Biochemist: A surface that mixes charged and greasy side chains asks a binder to bury nonpolar atoms without stranding charges away from water. That is the problem on our target, large ribosomal subunit protein bL9.

The target sequence is: MEVILLEKVENLGNLGDKVRVRAGYARNYLLPQGKAKFATEANLAEFEARRAELEKAAAESLAAAESRRDKLEAMTVTVTAKAGGEGKLFGSVGTADIADAVTAAGGELEKREVRMPDGPLRVVGEYEIALQLHTDVKATLKVVVAGEE

The starting minibinder, of 94 residues, is: GNKEELIQALQERLQAVEQGLSDDALDSLQDYIEDVVEEEPELGEAAKEVFEQGEEQIALAYEEMMKQGKIDEEALKQVYMRAGQQFLQWLQSQ

In silico complex, binder last:
Amino acid sequence: MEVILLEKVENLGNLGDKVRVRAGYARNYLLPQGKAKFATEANLAEFEARRAELEKAAAESLAAAESRRDKLEAMTVTVTAKAGGEGKLFGSVGTADIADAVTAAGGELEKREVRMPDGPLRVVGEYEIALQLHTDVKATLKVVVAGEE
Amino acid sequence: GNKEELIQALQERLQAVEQGLSDDALDSLQDYIEDVVEEEPELGEAAKEVFEQGEEQIALAYEEMMKQGKIDEEALKQVYMRAGQQFLQWLQSQ
Repeated sequence: MEVILLEKVENLGNLGDKVRVRAGYARNYLLPQGKAKFATEANLAEFEARRAELEKAAAESLAAAESRRDKLEAMTVTVTAKAGGEGKLFGSVGTADIADAVTAAGGELEKREVRMPDGPLRVVGEYEIALQLHTDVKATLKVVVAGEE
Repeated sequence: GNKEELIQALQERLQAVEQGLSDDALDSLQDYIEDVVEEEPELGEAAKEVFEQGEEQIALAYEEMMKQGKIDEEALKQVYMRAGQQFLQWLQSQ
């Protein structure tokens, strides 16, 4: 099924691209989230009439994400948790804990923007956590997991 | 022949959609029709036109449901069925 992208979508295309996708991906993700429309003649004409507005919005979104990256990369956030012998946490520190720590420190971060491919943190220490703030904006957050006890 | 195999495969996918709405069945139906149009050049521009008319019917129905704020899954299934049956009827007439 063919759609026109209303924003850049990672691993799919750029704003204004006409791409062919699986119908389920369009119905369950792209269309409901406003990331694309069906590539009908009417929607293509509507897109061209709005292209400048959409491109401006995309540029502003990118710039805002880049500003957020600069602020987040200047931060070091601390997550305090109970730890036992050899600094092993009784629990773990996950994406939500990191987002909450950033918010508590006055930053802006959502858990869905935090990337932890190796799973949650289970030991005290200093970590560099990958963030995906925007399709084209990645950041590295400095996180310190400190023992409460 | 080849045409008879195409017709049978399309009928099987239509039966799968009719038996119950699922993303896999809808995707299989639409992907198959698309593959036939793209990979069977002897069917020509007429096959592409019928396929595109079906895709437009689906798009218009989906967009109307989105305006109403609710996707009616049974109605959506029927639109996919109608588009696929139109392509089947065209294919059988070739």

Structural biologist: Every structure and outcome here is computed, with no binding measurements behind it. Each candidate mutates the binder and is compared with the working design, the best so far.

Biochemist: Is the p.Asp27Tyr + p.Glu63His candidate predicted to hold the target as well as the start does?

Structural biologist: No, less well. Acids in helices 2 and 3 give way to rings. Neither design has a reliable placement on the target, so contacts cannot explain the loss.

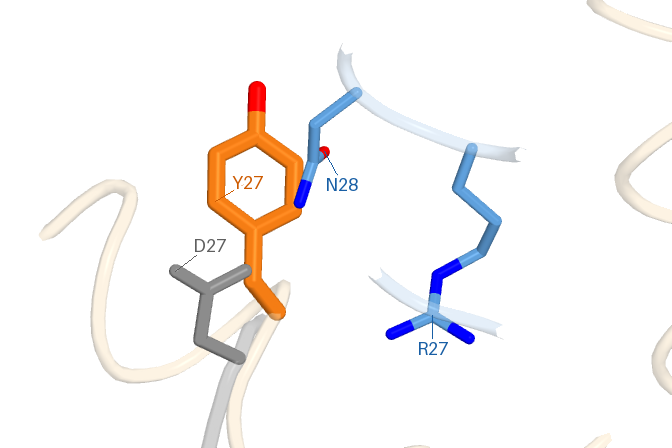
p.Asp27Tyr near target Arg27 and Asn28, with the old binder overlaid on the new pose, the old side chain gray, the new orange and target residues blue. Only one of the repeated predictions is pictured each time, with dashes for its possible hydrogen bonds; some don't hold up in repeat predictions, and the text doesn't count them.

Biochemist: Would p.Glu49Gln make binding worse or better?

Structural biologist: Neither, by prediction. An amide of similar size replaces an acid in helix 3, and the binder's placement stays uncertain.

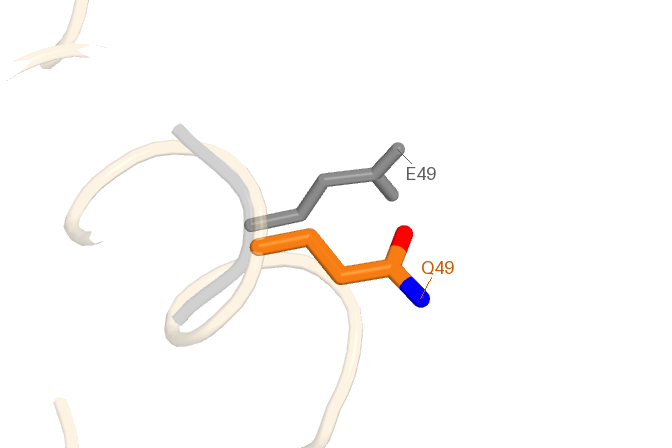
p.Glu49Gln, with no target residue near enough to draw.

Biochemist: Is p.Glu38Tyr predicted to bind more strongly?

Structural biologist: No, it appears comparable. Helix 2 gains an aromatic ring, but no dependable binding arrangement emerges.

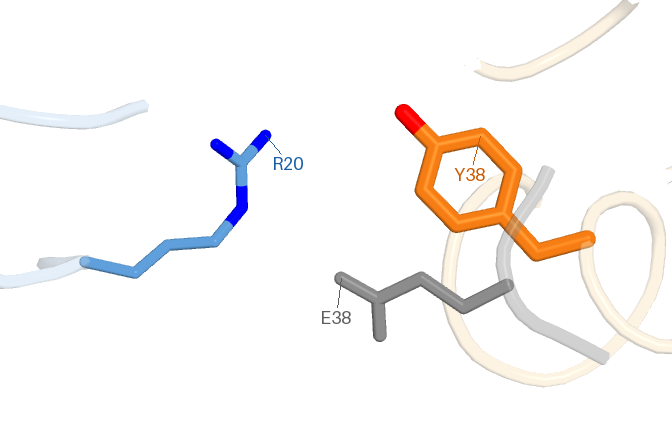
p.Glu38Tyr beside target Arg20.

Biochemist: Which way does predicted binding move with p.Asp27Tyr + p.Ala59Asn?

Structural biologist: Downward. Helix 2 loses an acid and helix 3 gains an amide, with the docking unresolved. Both candidates carrying Tyr27 fare worse, which casts suspicion on it, though neither isolates it.

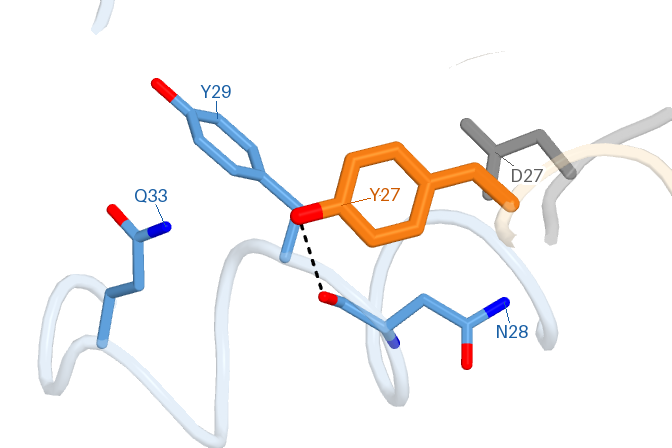
p.Asp27Tyr with target Asn28, Tyr29 and Gln33, the old binder overlaid on the new pose.

Biochemist: Would p.Phe87Leu hurt the binder's grip?

Structural biologist: Yes, it is expected to weaken binding. A smaller side chain in helix 4 might loosen the binder's own packing, but there are no trustworthy contacts to consult.

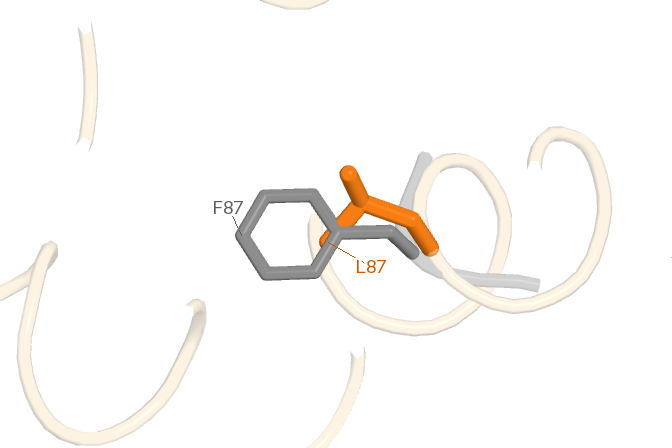
p.Phe87Leu, with no target residue in drawing range.

Biochemist: Does p.Leu26Val + p.Glu63Val leave affinity intact?

Structural biologist: No, predicted affinity drops. Valine branches close to the backbone and suits helices less well, so helices 2 and 3 may suffer. Without a settled interface, that is only an inference.

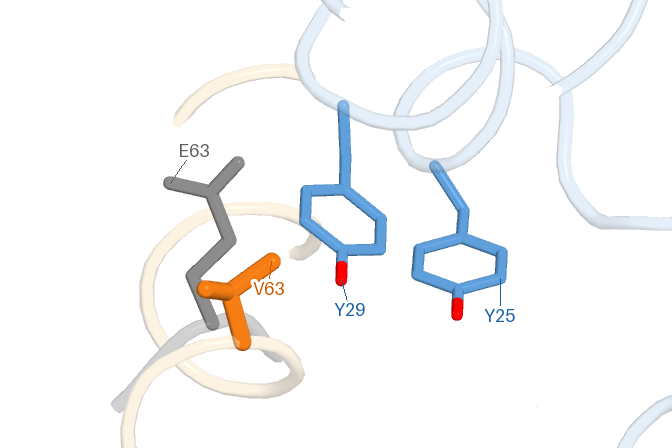
p.Glu63Val with target Tyr25 and Tyr29, the old binder overlaid on the new pose.

Biochemist: Does p.Glu55Phe hold on as well as before?

Structural biologist: Yes, about as well in the model. This large hydrophobic replacement for a helix 3 acid leaves the docking undecided.

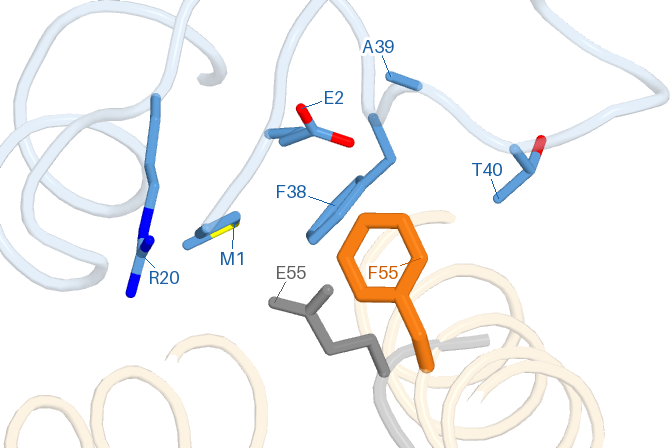
p.Glu55Phe among target residues including Met1, Arg20 and Phe38.

Biochemist: Would p.Asp23Asn + p.Glu63Pro bind worse or better?

Structural biologist: Worse, as computed. A loop and helix 3 each lose an acid, and proline, lacking a backbone NH, may disturb that helix. No reliable contacts separate these effects.

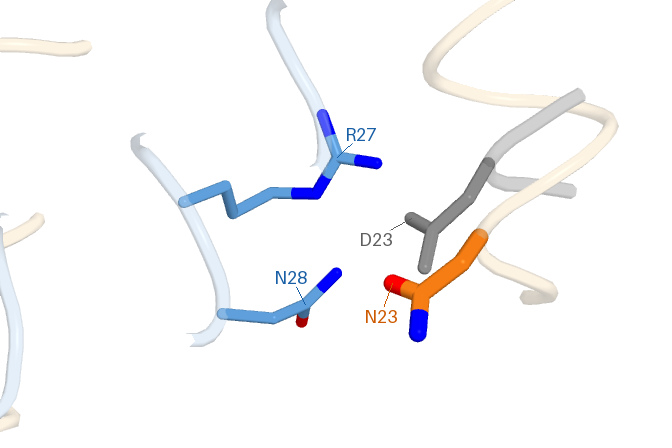
p.Asp23Asn near target Arg27 and Asn28.

Biochemist: Is stronger binding predicted for p.Glu34Val?

Structural biologist: No, it looks much the same. Helix 2 trades a charge for a small nonpolar group, and the binder still has no clear seat.

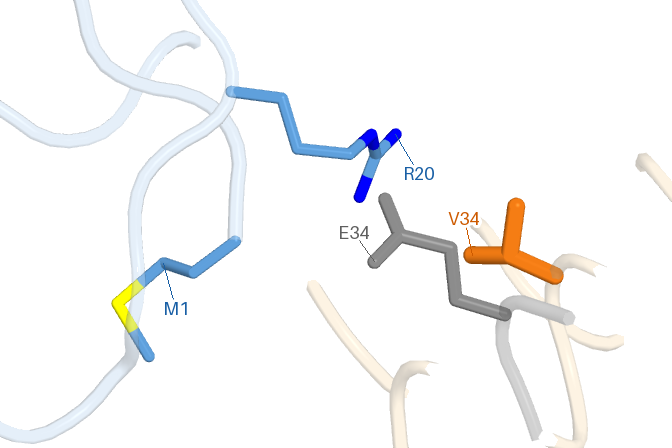
p.Glu34Val near target Met1 and Arg20.

Biochemist: Where does binding go with p.Asp35Ser + p.Glu42Ala?

Structural biologist: Nowhere; the prediction stays about flat. Small neutral residues replace acids in helix 2 and the following loop, without defining an interface.

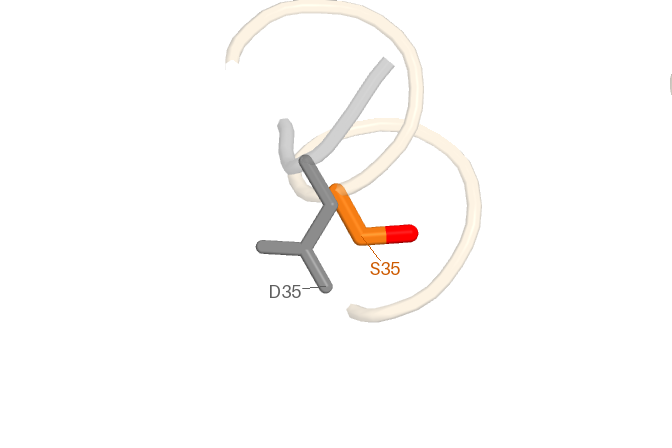
p.Asp35Ser, with no target residue close enough to show.

Biochemist: Would p.Asp23Pro + p.Leu26Pro hurt the grip?

Structural biologist: Yes, modelled binding weakens. The prolines restrict the backbone in a loop and early in helix 2, but the placement is too uncertain to give a cause. The start remains the working design.

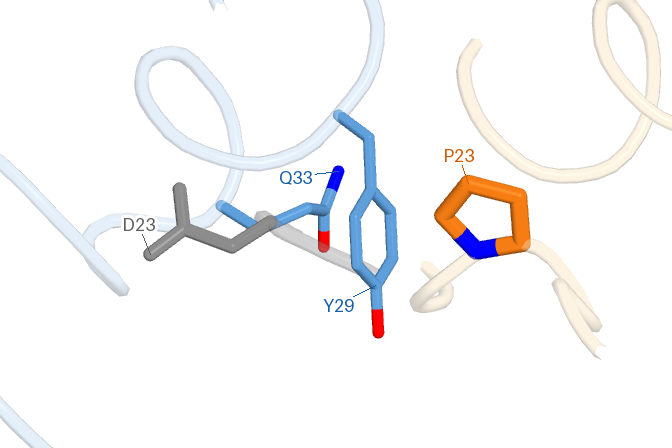
p.Asp23Pro with target Tyr29 and Gln33, the old binder overlaid on the new pose.

Biochemist: Does p.Leu26Pro + p.Ala59Tyr leave affinity unchanged?

Structural biologist: No, predicted affinity increases greatly, and this becomes the working design. The previously uncertain binder now has a defined position. Its Tyr59, in helix 3, lies against target Met1, Phe38 and Thr40 and hydrogen-bonds to the backbone of target Glu2. Tyrosine plausibly suits this patch because its ring covers nonpolar surface while its hydroxyl can satisfy a polar group; alanine offers neither reach nor hydroxyl.

Binder Pro26 makes no persistent contact with the target, though it might reshape the start of helix 2. The mutations arrive together, so neither earns sole credit, and both carry forward.

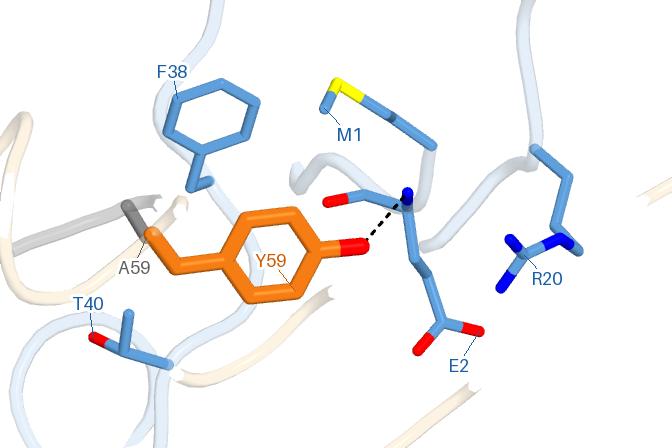
p.Ala59Tyr among target Met1, Glu2, Arg20, Phe38 and Thr40.

Biochemist: Does p.Asp31Phe hold on as well as this working design?

Structural biologist: No, it is predicted to hold far less well. Binder Asp31, in helix 2, rests against target Arg22 and Ala23 and hydrogen-bonds to the Ala23 backbone. With phenylalanine, the defined placement disappears. A bulky ring probably fits poorly where a small acid can accept a hydrogen bond beside a positive charge. Asp31 stays.

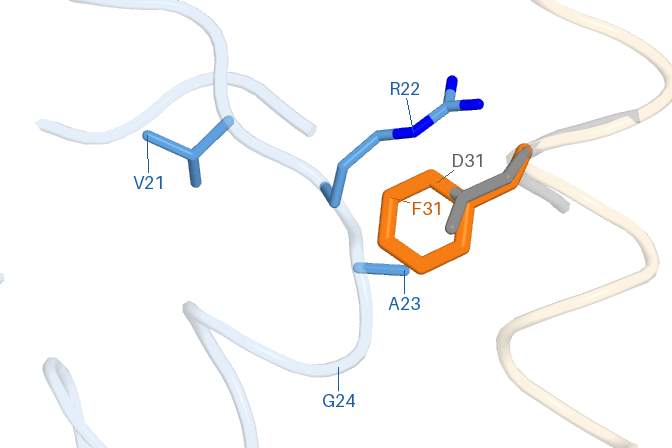
p.Asp31Phe with target Val21, Arg22, Ala23 and Gly24, the variant overlaid on the earlier design's pose.

Biochemist: Would p.Glu63Asp make binding worse or better?

Structural biologist: Better, by prediction, and it joins the working design. This helix 3 residue hydrogen-bonds to target Asn43 both before and after, so the contacts alone do not explain the gain. Perhaps the shorter acid gives up less freedom in making that bond. The earlier histidine, valine and proline all remove the acid, but their accompanying mutations cloud the comparison.

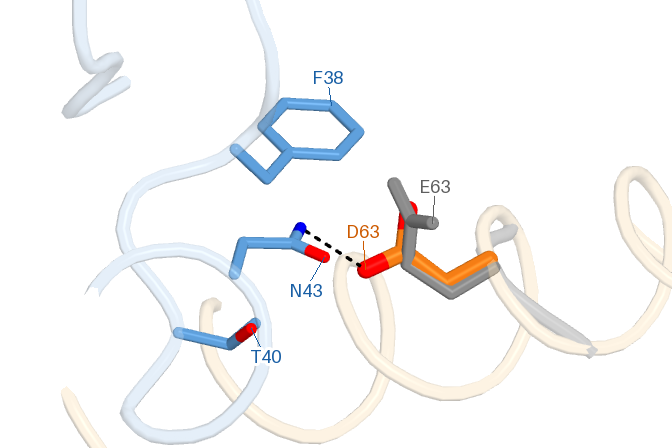
p.Glu63Asp near target Phe38, Thr40 and Asn43.

Biochemist: Is p.Gln30Ile predicted to bind more strongly?

Structural biologist: Yes, it appears to, and it is kept. Binder Gln30, in helix 2, only grazes target Met1 and Ala23, whereas isoleucine settles against both. A hydrocarbon side chain likely matches those nonpolar neighbours better than an amide, which is costly to strip of water.

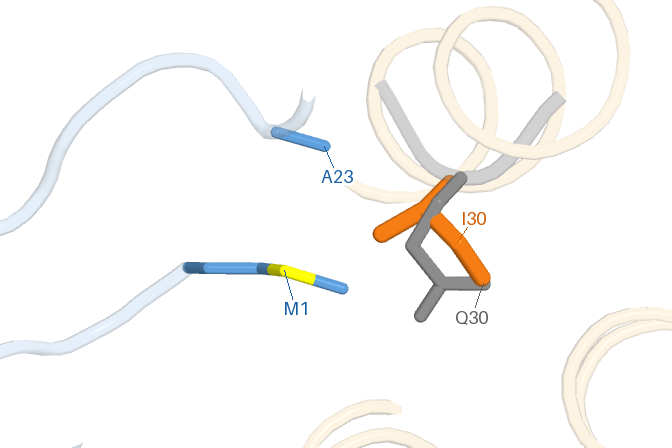
p.Gln30Ile beside target Met1 and Ala23.

Biochemist: Which design is best overall?

Structural biologist: The one carrying p.Leu26Pro + p.Gln30Ile + p.Ala59Tyr + p.Glu63Asp. Its predicted binding is far better than the start's, and its interface is modelled with confidence.

Its sequence is: GNKEELIQALQERLQAVEQGLSDDAPDSLIDYIEDVVEEEPELGEAAKEVFEQGEEQIYLAYDEMMKQGKIDEEALKQVYMRAGQQFLQWLQSQ

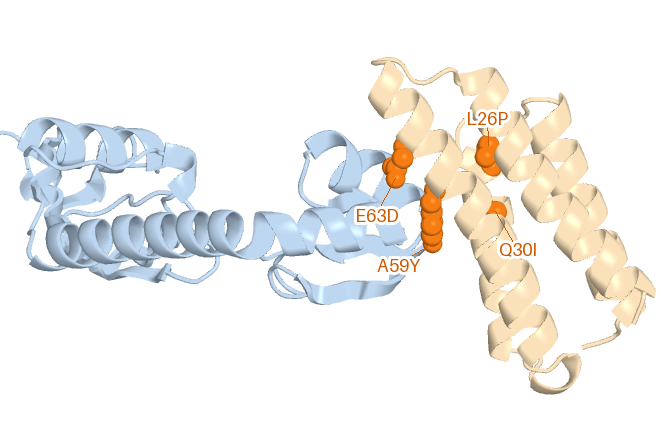
The whole final complex, with the target pale blue, the binder pale orange and side chains that differ from the start as orange spheres.

Biochemist: So what does this target want from a binder?

Structural biologist: The predictions favor nonpolar cover for target Met1 and Phe38, together with acids facing the arginines. Binder Ile30, Ile58, Tyr59 and Tyr80 gather around target Met1, while binder Tyr62 meets target Leu31 and Phe38. Position 30 does better with isoleucine than glutamine, and Tyr59 is best kept with Pro26, since their gain is shared.

Short acids are favored at binder positions 31 and 63, hydrogen-bonding to the target's Ala23 backbone and to its Asn43, respectively. Salt bridges join binder Glu34 and Glu55 to target Arg20, binder Asp35 to target Arg22, and binder Asp27 and Glu73 to target Arg27, which also hydrogen-bonds with the backbone of binder Asp23. Their individual worth is uncertain: the candidates that lose acids at 34, 35 or 55 with little effect all lack a defined interface.

Above all, the predictions argue against a bulky ring at position 31. They also disfavor leucine at 87 and, more tentatively because the mutations are paired, giving up the acids at 23, 27 or 63.